Q: A lone phenylalanine stands among the helical residues of this site on FlgB, a flagellar basal body rod protein from Undibacterium. What does a 63-residue minibinder need to cover it and the surrounding surface?

The target is: MTHNLQSVTTATVGLALDAATLRHQAIANNIANVNTEGYVPVQINFASYMEQLEQLSAPTQGKGSQKHSIGQLELEPVFDVNGNPAKVSLDTEVAAMAHNTVQYQALIKALNRHYAIMSSAVTDGKK

The starting binder is: MKELKKMRREILKLIFDANFDLLSPSQKSRFVKIMIRLIKQDDDDDDDDDEEVIEYFLEKLKQ

Folding the sequences together gives this model.
Amino acid sequence: MTHNLQSVTTATVGLALDAATLRHQAIANNIANVNTEGYVPVQINFASYMEQLEQLSAPTQGKGSQKHSIGQLELEPVFDVNGNPAKVSLDTEVAAMAHNTVQYQALIKALNRHYAIMSSAVTDGKK
Amino acid sequence: MKELKKMRREILKLIFDANFDLLSPSQKSRFVKIMIRLIKQDDDDDDDDDEEVIEYFLEKLKQ
């Protein structure tokens, strides 16, 4: 048996980074197709994202449930109330891309800090 | 110990702030419940700092 030291915090950040990566791809696709007739914009599927977060929030059972099917984060098409493709606004998509980049960088910094704290706790000989 | 718990709270607040405004009203309620469970997962003790973050999430849900 191997000890898995991966914390729920590390798994949660990893999921959030994956979501930010996928969100970046969606926004880039929408921008690239802003003038494409018939294009249906995409966004992250928040239902699947929240399902993954909810699985991480569940109490650890230690019984068979370690082998859970990791649902993949998904993109989904965006339609208006009439069933037509949603309108893409370039200004909105560019602002969303900048915001997503800042959030991704903040998560990376937080993860690195988390690992640095964990590494100090294991290897700190106490001078 | 305390540093890891503080960093965990900061990380969960970052994740909350990145996503909350993108959600529908029904998704916001579910998301807050999930985030509160994540905050409390490491121990069952009531921590004043955990409660501050939980209140932040709940205030955002109320407006």

A: Comparing each variant with the baseline, the best design so far, offers clues. All structures and binding effects here are computed from modelled interfaces, and none is measured.

Q: What does M7N do in the binder's first helix?

A: Predicted binding is improved, and Asn7 joins the baseline. Met7 lies against the target's Ala110, Arg113 and His114. The shorter asparagine still touches Arg113 and hydrogen bonds to the backbone of Ala110, which may repay the lost nonpolar contact.

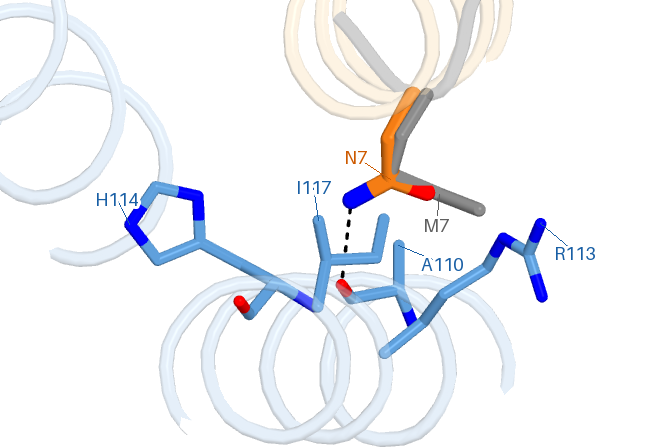
M7N beside target Ala110, Arg113, His114 and Ile117, with the old side chain gray, the new one orange and target residues blue. In every panel, a dashed line is a polar contact in that particular model; the text goes by what most predictions agree on, which may be fewer bonds.

Q: And L38Q, in the second helix?

A: Predicted binding is essentially unchanged, so Leu38 stays. Leucine rests on the target's Leu56 and Ser57, while glutamine keeps Ser57 and hydrogen bonds to the backbone of Leu53. Here, trading packing for a polar bond seems to come out even.

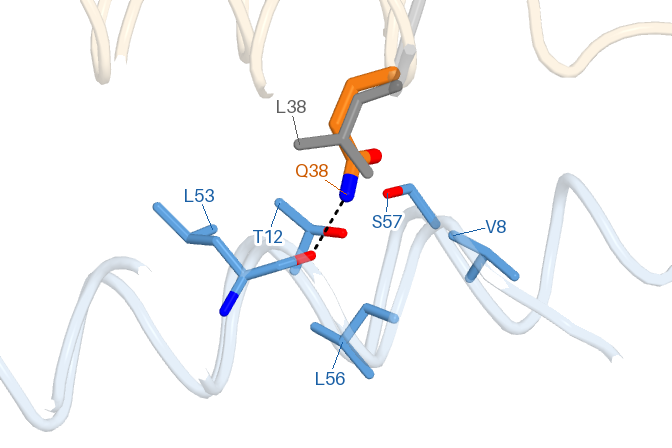
L38Q with target Leu53, Leu56 and Ser57.

Q: What about L23F in the loop, together with F31Y in the second helix?

A: Computed binding goes down, and neither is kept. Phe23 reaches beyond leucine's partner, target Phe46, to Tyr49 and Met50, while Tyr31 keeps Leu53 but loses Met50. The binder's Asn19 also gives up target Arg23 and Phe46 for a hydrogen bond to Tyr49. The added bulk may unsettle this patch, though neither mutation can be blamed alone.

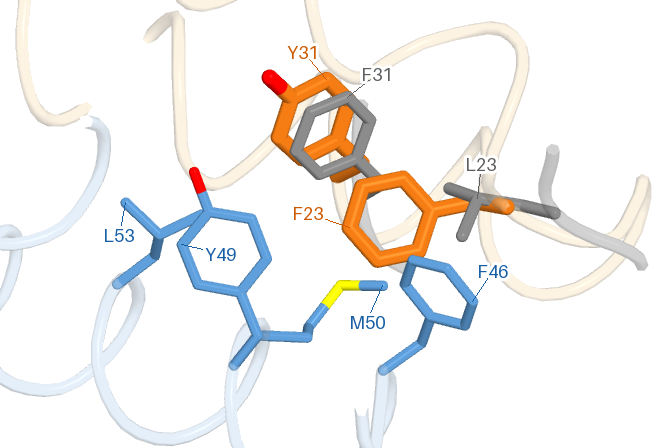
L23F and F31Y among target Phe46, Tyr49, Met50 and Leu53.

Q: How does I11R fare, midway along the first helix?

A: It brings a predicted loss, and Ile11 remains. Isoleucine sits against the target's Val13 and Ala110. Arginine keeps both and adds hydrogen bonds to His114 and the backbone of Thr9, but these probably fail to offset placing a charge in nonpolar surroundings.

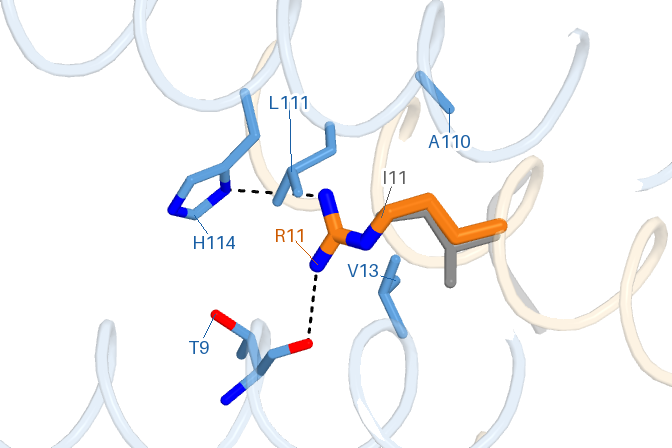
I11R near target Thr9, Val13, Ala110 and His114.

Q: What happens with R8Y, a turn earlier?

A: Computed binding goes up, and Tyr8 is carried forward. Arg8 touches only Thr9 of the target, whereas the tyrosine spreads across Leu5, Val8, Thr9 and Thr12. A broad ring plausibly suits this methyl-rich surface. The binder's Leu4 and Lys5 also come to rest on target Leu5, although its Gln41 loses a hydrogen bond to the backbone of target Ser57.

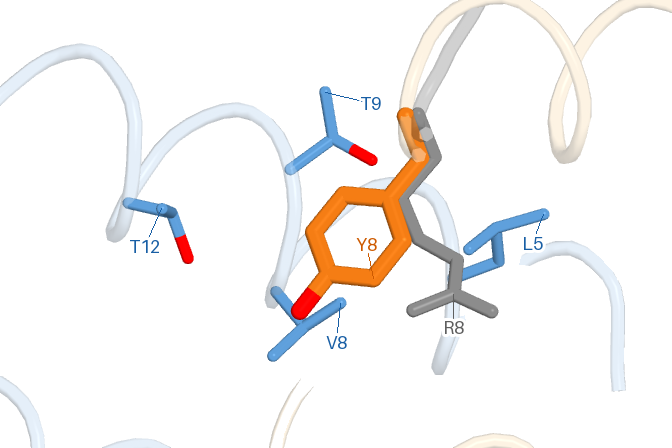
R8Y against target Leu5, Val8, Thr9 and Thr12.

Q: And K5I, near the start of that helix?

A: The predicted effect is negative, so Lys5 stays. Lysine leans on the target's Leu5, which isoleucine hardly reaches. A long, flexible chain may matter more here than a hydrophobic one.

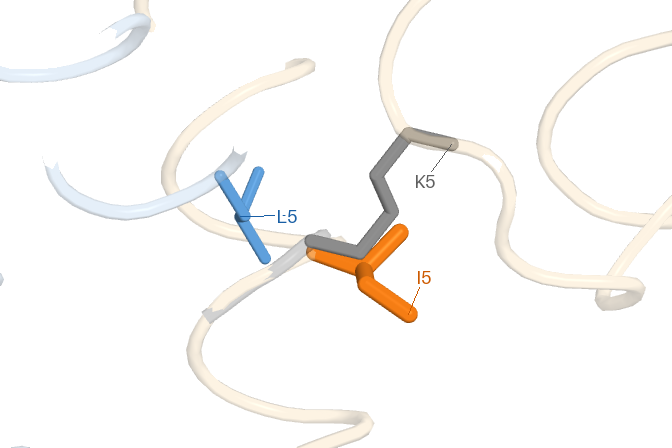
K5I beside target Leu5.

Q: What does Q41A do in the second helix?

A: It is predicted to be tolerated, without displacing the baseline. Gln41 touches the target's Val8 and Ser57 and hydrogen bonds to the backbone of Leu56. Alanine retains only Val8, suggesting that the other interactions add little.

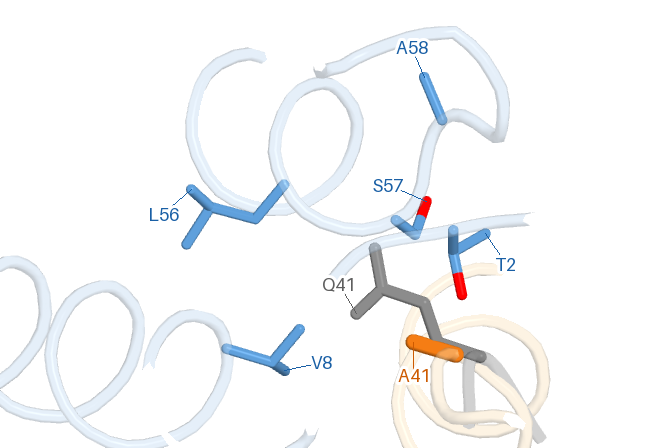
Q41A with target Val8, Leu56 and Ser57.

Q: Suppose the first helix takes both E3K and N7E?

A: Predicted binding is reduced, and the pair is dropped. Binder position 3 touches target Ile117 either way. Glu7 gains a salt bridge with the target's Arg113 and contact with Ile117, but lacks asparagine's hydrogen bond to the Ala110 backbone. That bond may be worth more, though the charge reversal at position 3 could also contribute.

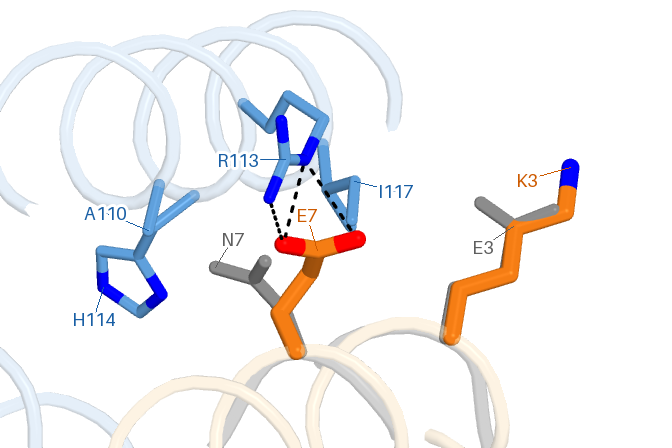
N7E and E3K near target Ala110, Arg113, His114 and Ile117.

Q: What about two tyrosines in that helix, E3Y and L14Y?

A: Together they are predicted to be damaging, so the baseline holds. Tyr3 meets target Ile117 as glutamate does. Leu14 touches the target's Ala106 and Leu107 and hydrogen bonds through its backbone to Gln103, but Tyr14 keeps only Ala106. The ring may fit poorly, although its effect cannot be separated from that of Tyr3.

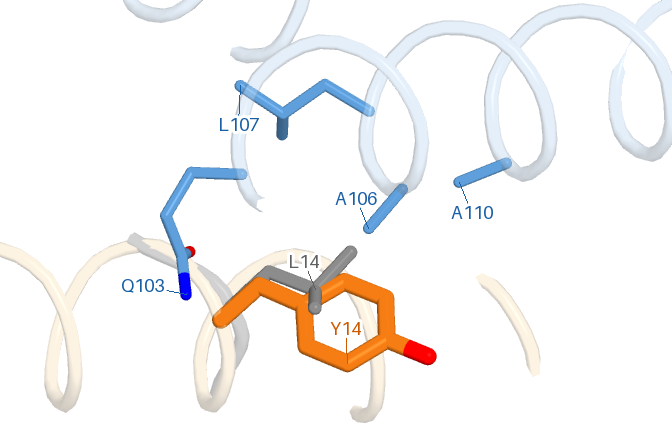
L14Y beside target Gln103, Ala106, Leu107 and Ala110.

Q: And I11F with Q41D, one in each of those helices?

A: The predicted loss is large, and both are discarded. Phe11 adds the target's Thr9, Leu111 and His114 to isoleucine's partners, while the binder's Leu14 loses its bond to target Gln103. Asp41 loses the bond to target Leu56 and only grazes Val8 and Ser57. Since alanine is tolerated at 41, crowding by Phe11 is plausible, but aspartate's charge may carry its own cost.

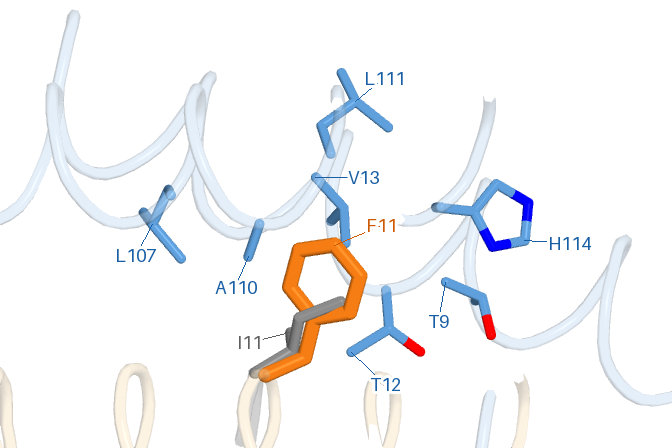
I11F among target Thr9, Val13, Ala110, Leu111 and His114.

Q: What follows from A18G, later in the first helix?

A: Computed binding stays about level, and Ala18 remains. Its methyl group touches the target's Gln103, whereas glycine only brushes Arg23, His99 and Gln103. That small contact appears dispensable.

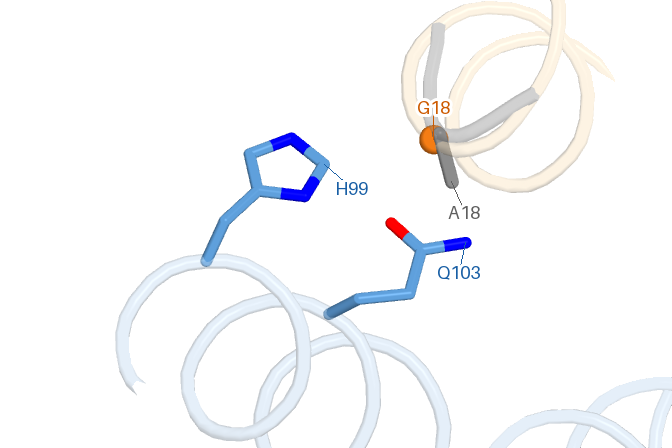
A18G near target His99 and Gln103.

Q: How about M1S at the amino terminus, with L23M in the loop?

A: This variant gives a predicted gain, and both mutations enter the baseline. Position 1 scarcely meets the target in either form. Met23 keeps leucine's contact with target Phe46 and adds Met50, while the binder's Asn19 and Phe31 pick up target Tyr49 and Leu53, respectively. Flexible methionine may fill this patch well, but no variant isolates it from Ser1.

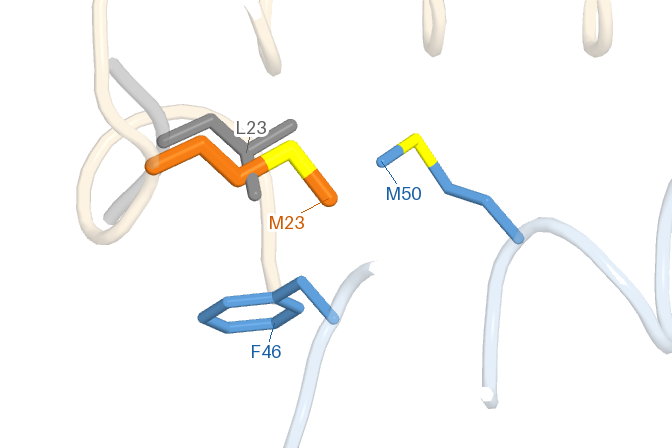
L23M against target Phe46 and Met50.

Q: What does A18G do on this baseline?

A: Again, predicted binding is unchanged, and alanine is retained. Removing the methyl leaves only glancing contact with the target's Gln103 and Arg23, apparently at little cost.

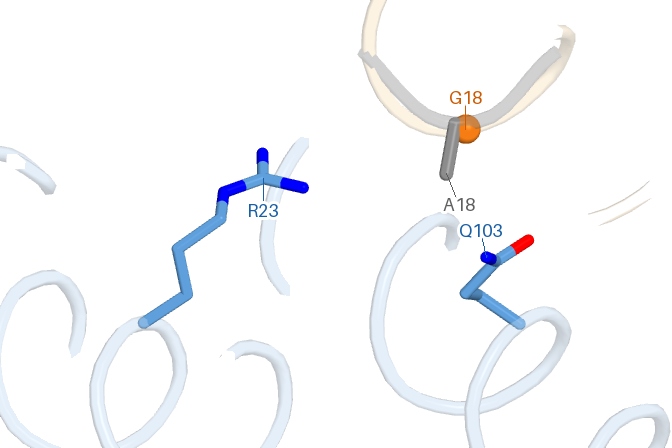
A18G beside target Arg23 and Gln103.

Q: And Y8Q combined with L22F, both in the first helix?

A: Computed binding falls, so neither is adopted. Gln8 keeps the target's Leu5 but loses Val8, Thr9 and Thr12, while Phe22 touches target Phe46 just as leucine does. Losing the ring's coverage is the likelier cause, though Phe22 may share in it.

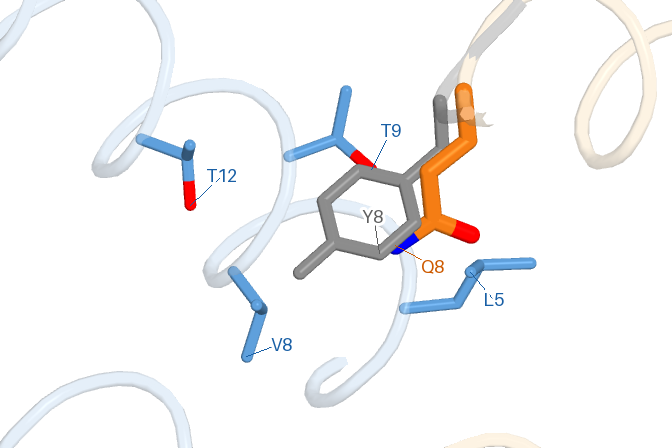
Y8Q with target Leu5, Val8, Thr9 and Thr12.

Q: What about Y8I alone?

A: Predicted binding is sharply reduced, and Tyr8 stays. Isoleucine reaches the target's Leu5 and Thr9 but misses Val8 and Thr12, and the binder's Leu4 slips off target Leu5. Hydrophobicity alone seems insufficient at this position, which points to the ring's size and shape.

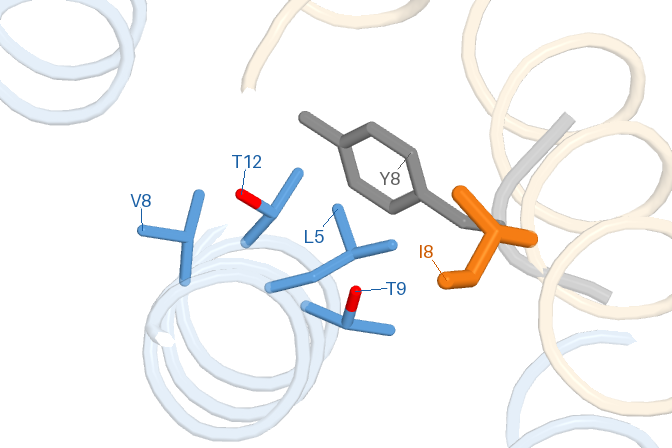
Y8I facing target Leu5, Val8, Thr9 and Thr12.

Q: How do N19F in the first helix and V32T in the second fare?

A: The predicted effect is neutral, leaving the baseline as it is. Phe19 gives up asparagine's hydrogen bond to target Arg23, keeps Phe46 and Tyr49, and adds the target's Ala16 and Ala19. Neither residue at 32 makes lasting contact. The new packing may be offset by losses, as the binder's Tyr8 and Met23 also part from target Thr12 and Met50, respectively.

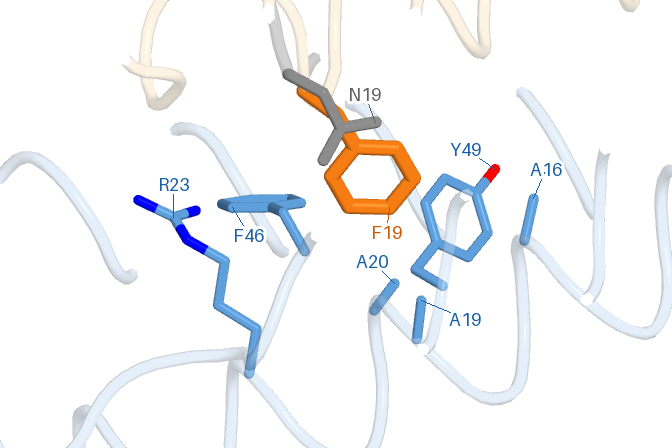
N19F among target Ala16, Ala19, Arg23, Phe46 and Tyr49.

Q: What if A18G comes with R37A, in the second helix?

A: The pair is predicted to be tolerated but is not carried forward. Gly18 again draws away from target Gln103, and Ala37 loses arginine's salt bridge to target Glu54. That bridge may add little, as is common for charge pairs exposed to water.

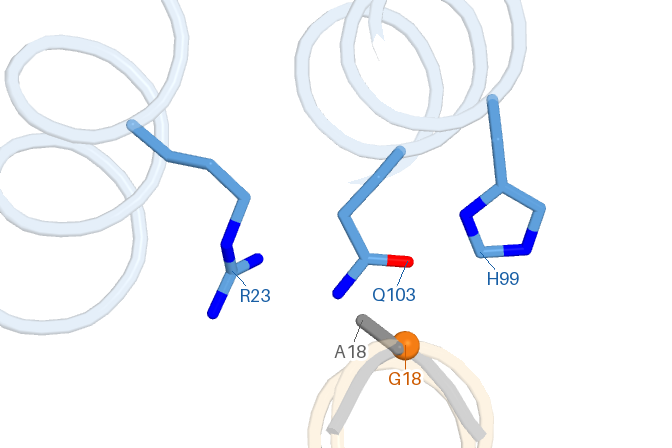
A18G near target Arg23, His99 and Gln103.

Q: And R30K, earlier in the second helix?

A: Computed binding hardly moves, so Arg30 stays. Both side chains lie against the target's Met50, but only arginine forms a salt bridge with Glu54. This bridge also looks expendable on its own.

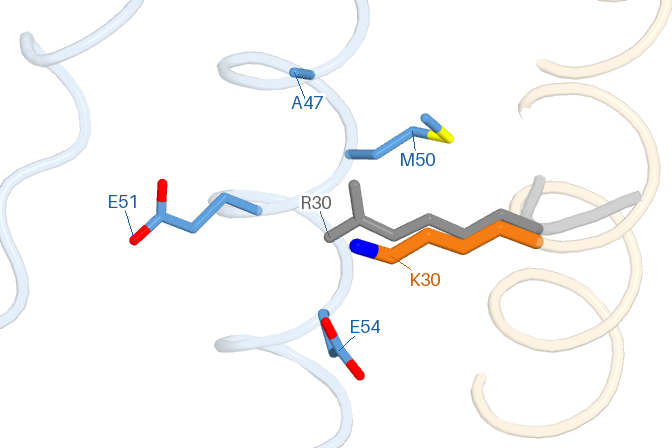
R30K with target Ala47, Met50, Glu51 and Glu54.

Q: Which design comes out best overall?

A: The one carrying M1S, M7N, R8Y and L23M. Its predicted binding is greatly improved over the start, and its interface is modelled with confidence.

Its sequence is: SKELKKNYREILKLIFDANFDLMSPSQKSRFVKIMIRLIKQDDDDDDDDDEEVIEYFLEKLKQ

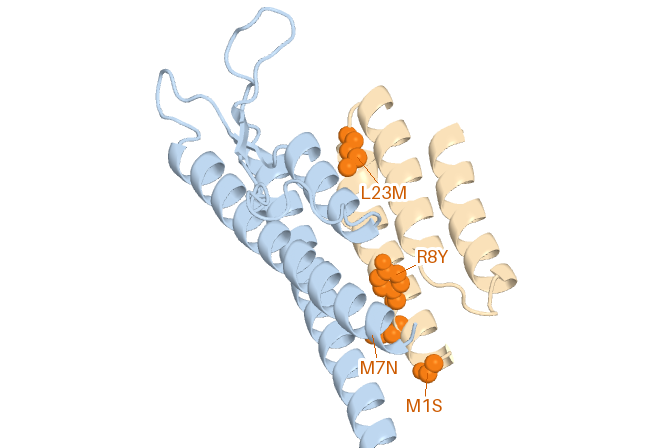
The final complex, with the target pale blue, the binder pale orange and side chains that differ from the start as orange spheres.

Q: So what does this target want from a binder?

A: The predictions most clearly favor a broad ring, tyrosine, at binder position 8, covering the target's Leu5, Val8, Thr9 and Thr12. They also favor asparagine at 7 to bond with the backbone of target Ala110, compact nonpolar isoleucine at 11, and lysine's reach at 5. With less certainty, since the mutations come in pairs, they favor leucine at 14 and flexible methionine at 23, the latter over target Phe46 and Met50. The binder's Phe31, Ile34 and Leu38 extend the nonpolar face along the target from Met50 to Ser57.

The predictions argue against isoleucine at 5 or 8 and arginine at 11, and tentatively against aromatic bulk at 11, 14 or 23. Positions 18, 19, 30, 37, 38 and 41 each tolerate a substitution. Extra contacts alone do not ensure a predicted gain, which seems to depend on side chains that fit their patch without disturbing their neighbors.